Designing a minibinder for dCTP deaminase

The target is dCTP deaminase from TACK group archaea, or possibly one domain of it.

Target sequence: MILSKPDILKLIKEGLLKIDPISDDTIRENGLDLRLGRGVGRLKNLSDRVFEPNYSRVEDFYVIEDVESFILNPCEVVLIHTLEYIELPNDIVGLINLRSSYARIGLSLPPTIVDAGFKGELTLQIRGGSYPIKLTVGERMIHLILVKASSPTMEYSGKYIGQRGITLPRFSK

Starting binder, 67 residues: NTEAFFNYAYSILTSAKSDEEFARYARDFYARAERLYEEARERGDEAAMRSYENGMRDLEELLALLQ

A model of the two together, with the target as the first chain:
């Protein structure tokens, strides 16, 4: 069951869904519009290196920047994060998409699921399209669909709980 | 600014311990938003006007949930 605005407002009233900060255009009819945060994770140009999950030092492959805006070059892959910190109830799963305006200009975001009970800022990947695109902190780029799970999950204890800013991927516990 | 107003409003609303207290807070923030809307209108700040209108509509929806 996808949550609509009345369902979302009810969860906020009950203290089961947290969003910080919140604005007048965060809560939409069928989800949340989330904004671009200041952190950008760029891939280093290490053409002579092979990334091996579970063996490579992940931080060796990224440069984390704190910016007010950046140019996303064609086909470039970066990590971004949401400006908003969220907490989901243990029976609500998140599905992440780009807002359609950003998808229509050629940006892409791979399918990303937010586990029920997640607490933190979301770190997401985006890929550039055909032209350089300037992206600015605070742009409403992300649409989060909230879906009720058929059963509540146990407390979220995954490797990304409570994350803020750009959280680099982890391949071991 | 309008984001600071709504962020504070929601923090207070979520602190309510009863539907009666929640309704009281929601009505108070609605009244505050009305005044801020009029101030924005007097200075010609249409973006702020839209923000306060949107927030007031959401507060009405929250009140409607209490039936």

The site spans a target helix (K5, P6, L9, K10, I12, K13), loop residues G15 and P21 to D24, and strand residues D20 and R35. Below, residues belong to the three-helix binder unless marked as the target's. Each trial alters the incumbent, the best design so far. All structures and binding outcomes are computed estimates, not measurements.

1. Q: Would N7→T be a step backward? A: No, the prediction is more like standing still. Threonine keeps this helix 1 hydrogen bond to the backbone of target I22, while E3 takes over packing against target P21. The starting design stays.

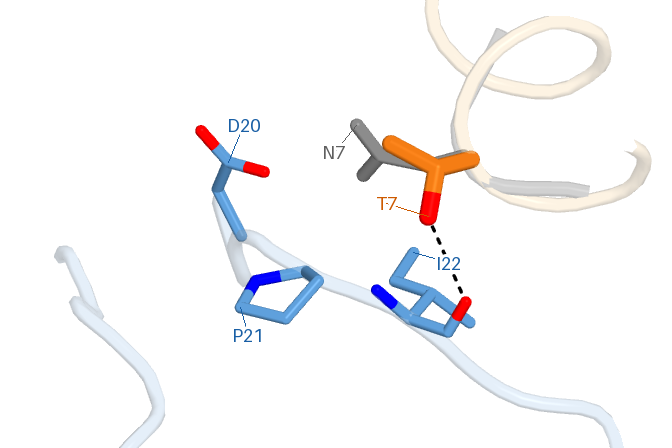
N7→T beside target D20, P21 and I22, with the old side chain gray, the new one orange and target residues blue. In every panel, a dashed line is a polar contact in that particular model; some don't hold up in repeat predictions, and the text doesn't count them.

2. Q: Does S11→K + D58→N leave affinity intact? A: No, predicted affinity actually increases greatly, and both swaps are kept. Position 11 makes no steady contact either way. On helix 3, N58 hydrogen-bonds to target K5, whose salt bridge passes from D58 to E61. That arrangement may suit the lysine better, though neither swap is tested alone.

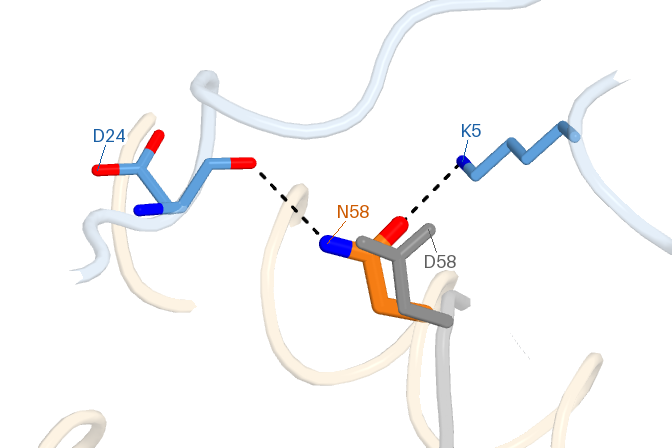
D58→N beside target K5 and D24.

3. Q: Will the target be bound less tightly after Y10→G + S51→R + N58→Y + E61→W? A: Yes, far less tightly, by prediction. No reliable binding arrangement emerges. Glycine removes the ring lying against target I12 and I22, while bulky residues replace polar partners of target D24 and K5. Any of these could contribute.

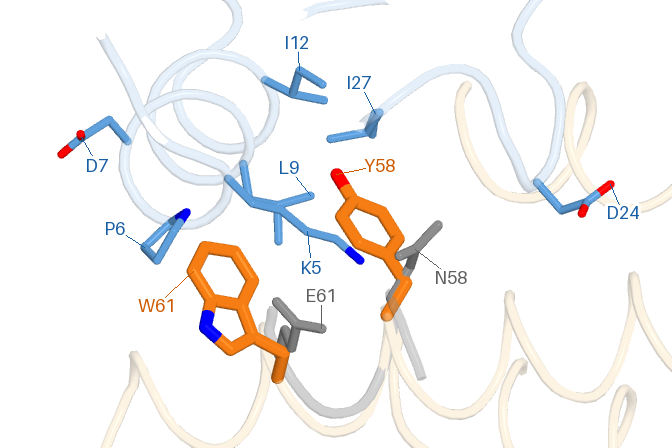
N58→Y + E61→W, overlaid on the earlier design's pose, near target K5, L9 and D24.

4. Q: Would A4→S + N7→T + N58→F + L65→V be a step backward? A: Yes, predicted binding worsens sharply, and the binder's placement becomes uncertain. A4 has no steady contact, and N7→T is neutral in trial 1. Suspicion therefore falls on losing the hydrogen bond to target K5 and shortening the leucine against target L9 and K10.

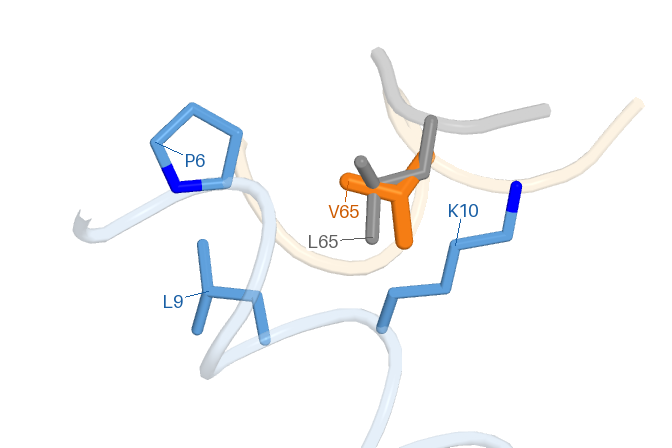
L65→V beside target P6, L9 and K10.

5. Q: Does Y10→G + L66→S leave affinity intact? A: No, computed affinity drops steeply, with no convincing complex. In the incumbent, Y10 covers target I12 and I22, and L66 rests against target K13. The smaller replacements probably give up too much nonpolar contact.

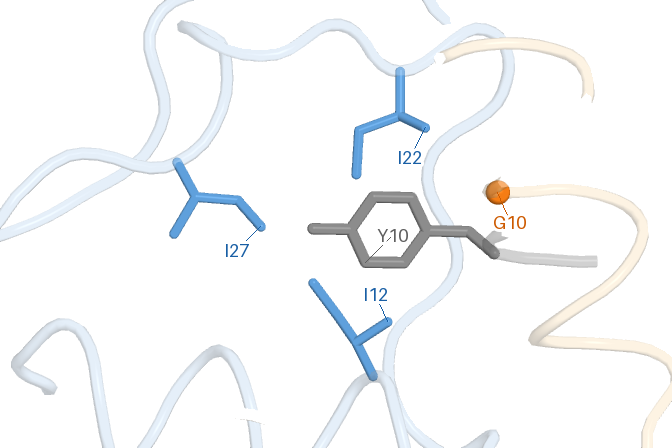
Y10→G beside target I12, I22 and I27.

6. Q: Will the target be bound less tightly after N58→V + E61→A? A: Yes, a looser hold is predicted. Target K5 loses its hydrogen bond and salt bridge, and both new side chains merely graze target L9. A new hydrogen bond from Y10 to the backbone of target I19 apparently cannot compensate.

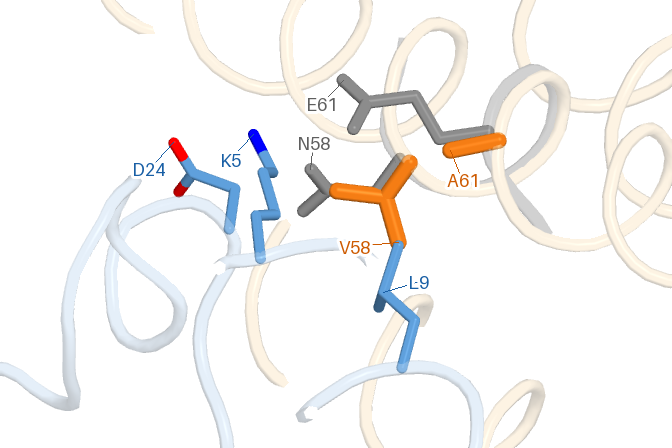
N58→V + E61→A beside target K5, L9 and D24.

7. Q: Would N54→T be a step backward? A: Yes, modelled binding worsens. This helix 3 position still touches target D24 but no longer hydrogen-bonds to it, and Y10 loses contact with target I12. Threonine's hydroxyl may lack the reach of the amide.

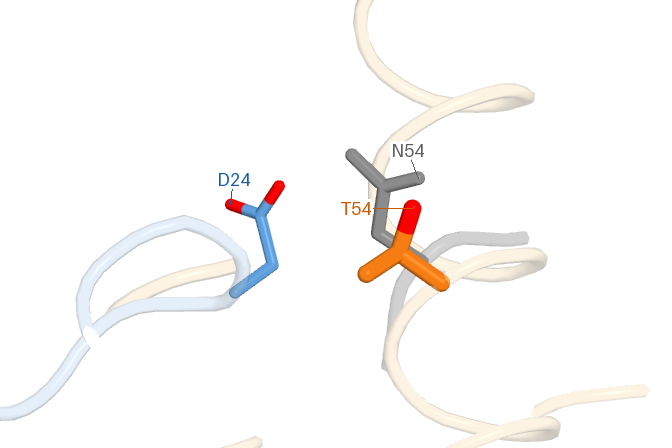
N54→T beside target D24.

8. Q: Does N54→K leave affinity intact? A: No, predicted affinity drops. Lysine trades the hydrogen bond for salt bridges with target D24 and D25, but brings its positive charge near target R28. Repulsion may offset the gain, and together with trial 7 this suggests that asparagine fits particularly well.

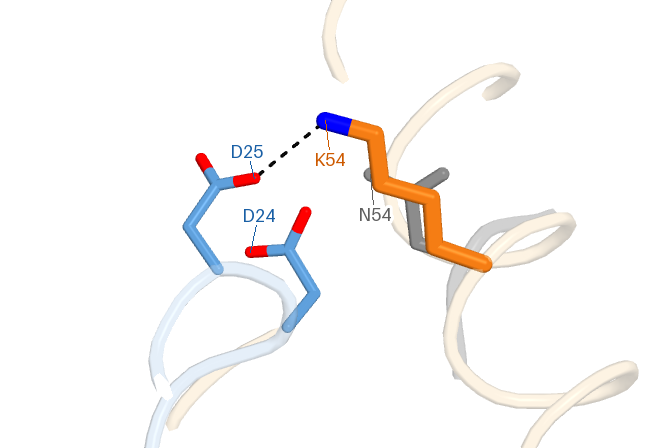
N54→K beside target D24 and D25.

9. Q: Will the target be bound less tightly after D19→P + L66→F? A: Yes, much weaker binding is expected, and no dependable pose is found. Both original residues engage target K13, D19 through a salt bridge and L66 through packing. Proline removes the charge and may disturb helix 2, while phenylalanine may crowd the lysine.

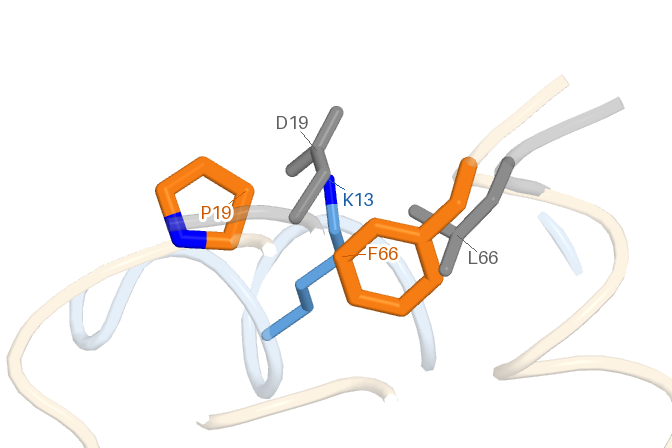
D19→P + L66→F beside target K13.

10. Q: Would F6→Y + N54→Y be a step backward? A: Yes, predicted binding worsens greatly. Y6 settles against target I22, S23 and D24, where F6 makes only light contact. Y54 exchanges the hydrogen bond to target D24 for bonds to target K5 and the target's I27 backbone. Although L62 gains target K13, packing is lost at E61, L65 and L66, suggesting that the added bulk shifts helix 3.

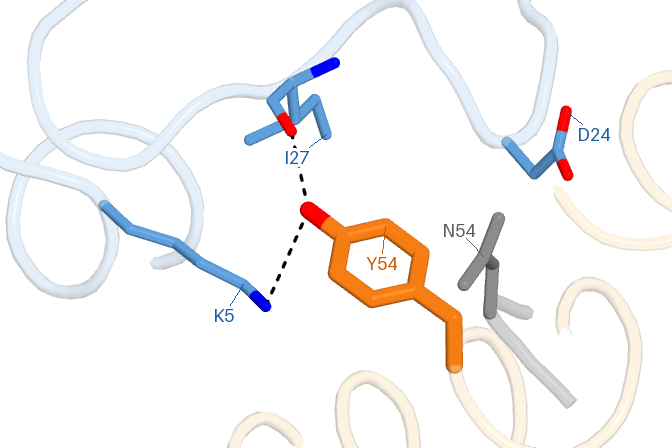
N54→Y beside target K5, D24 and I27.

11. Q: Does N58→Y + L65→Y leave affinity intact? A: No, modelled affinity falls sharply, leaving the pose unresolved. Large rings replace the amide bonded to target K5 and the leucine against target L9 and K10. Crowding is plausible, but its source cannot be singled out.

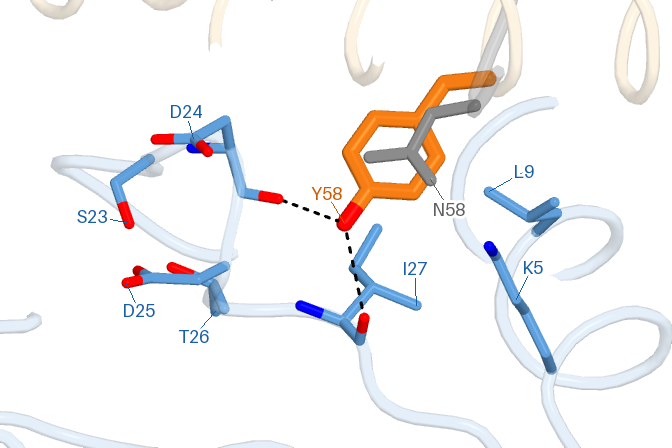
N58→Y near target K5, L9, D24 and I27.

12. Q: Will the target be bound less tightly after L65→E? A: Yes, far less tightly in the prediction, which offers no trustworthy complex. Leucine lies against target L9 and K10. Glutamate could in principle pair with that lysine, but this lone swap suggests that nonpolar packing matters more here.

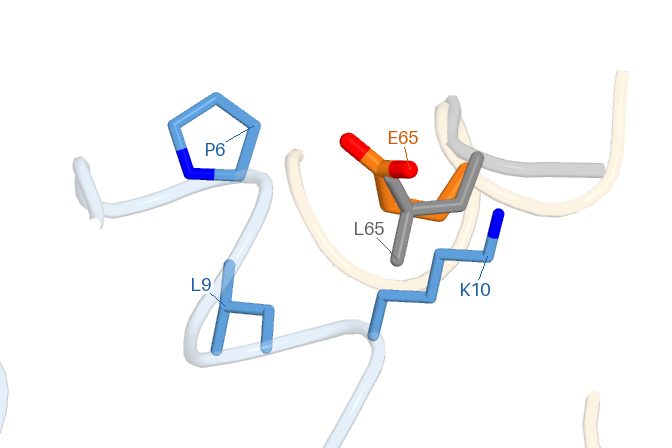
L65→E beside target P6, L9 and K10.

13. Q: Would L62→F be a step backward? A: No, it is a predicted step forward and becomes the incumbent. Leucine contacts target L9, whereas phenylalanine reaches both target L9 and I12. The ring probably covers this hydrophobic patch more fully from helix 3.

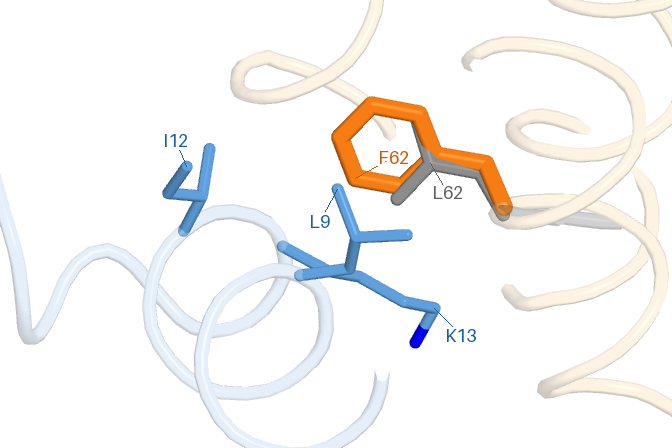
L62→F beside target L9, I12 and K13.

14. Q: Does L13→I + T14→S + A26→V + E61→D leave affinity intact? A: No, computed affinity actually increases, and all four swaps carry forward. D61 keeps the salt bridge to target K5 without the glutamate's closeness to target E29, possibly easing repulsion. I13 now brushes target K13, S14 loosens the contact with target I12, and V26 has no steady partner. Packing on target D24 is gained by S51 and lost by F6. No single swap can take the credit.

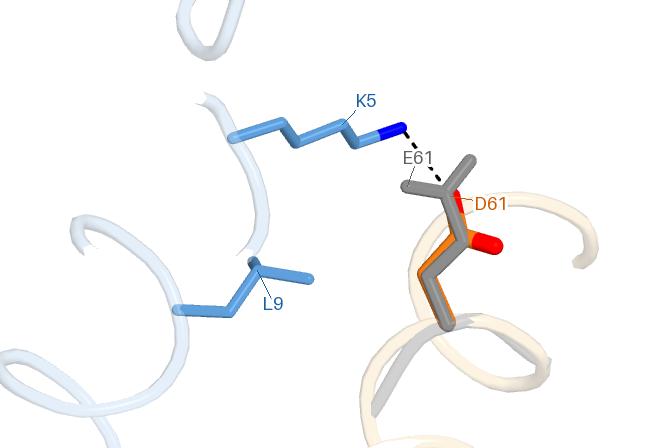
E61→D beside target K5 and L9.

15. Q: Will the target be bound less tightly after A4→E + Y8→D + S14→G + D61→E? A: Yes, weaker binding is predicted. Positions 4 and 8 still lack steady contacts, G14 only skims the target, and E61 keeps the bridge to target K5. K11 even gains a salt bridge to target D20, and L65 reaches target K13. These contacts do not explain the decline, though glycine may destabilize helix 1.

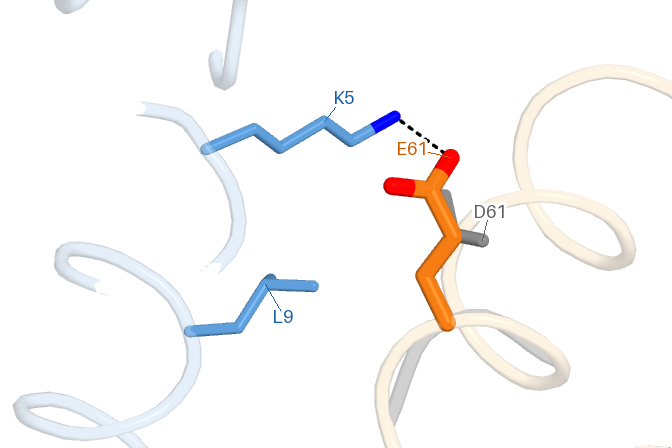
D61→E beside target K5 and L9.

16. Q: Would E3→D + F22→M + G55→D + F62→G be a step backward? A: Yes, predicted binding worsens greatly, and the binder sits elsewhere. Gone are E3's salt bridge to target R35, F22's contact with target K13 and F62's cover of target L9 and I12. Instead, M22 meets target P74, C75 and S130, and D55 pairs with target K134, apparently a poor substitute.

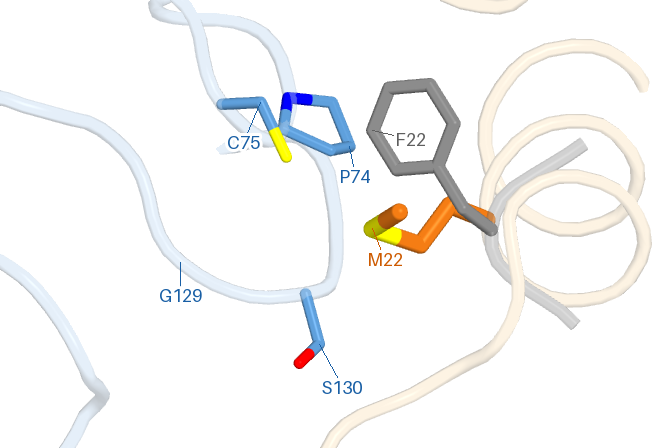
F22→M near target P74, C75, G129 and S130, with the earlier binder overlaid on the variant's pose.

The best design overall comes from trial 14 and is predicted to bind far better than the start, with a confidently modelled interface. It carries S11→K + L13→I + T14→S + A26→V + D58→N + E61→D + L62→F.

Final binder: NTEAFFNYAYKIISSAKSDEEFARYVRDFYARAERLYEEARERGDEAAMRSYENGMRNLEDFLALLQ

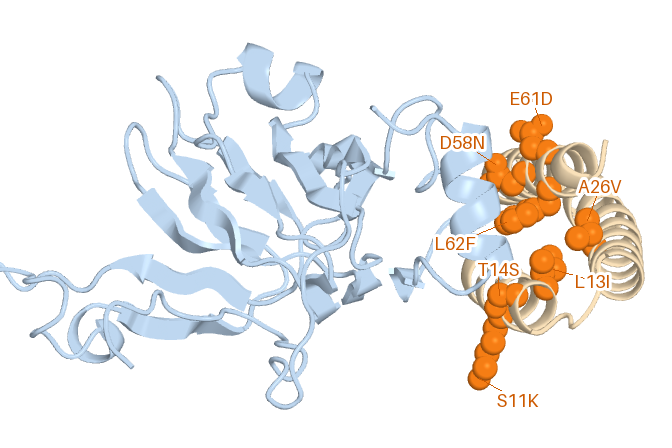
The final complex, with the target pale blue, the binder pale orange and side chains that differ from the start as orange spheres.

For this target, the predictions favor nonpolar packing bordered by compact polar side chains. An aromatic F62 covers target L9 and I12, an aliphatic L65 meets target P6, L9 and K10, and Y10 lies on target I22. Target K5 is best served by neutral N58 alongside an acid at 61, and target D24 by hydrogen bonds from S51 and N54. N7 bonds to the target's I22 backbone, as threonine also can. Acidic E3 pairs with target R35, and D19 and F22 hold target K13, though none of these three is tested alone.

The predictions disfavor glutamate at 65 and threonine or lysine at 54. Combined swaps also argue, less directly, against rings at 54 or 58, glycine at 10 or 62, and stripping target K5 of its polar partners.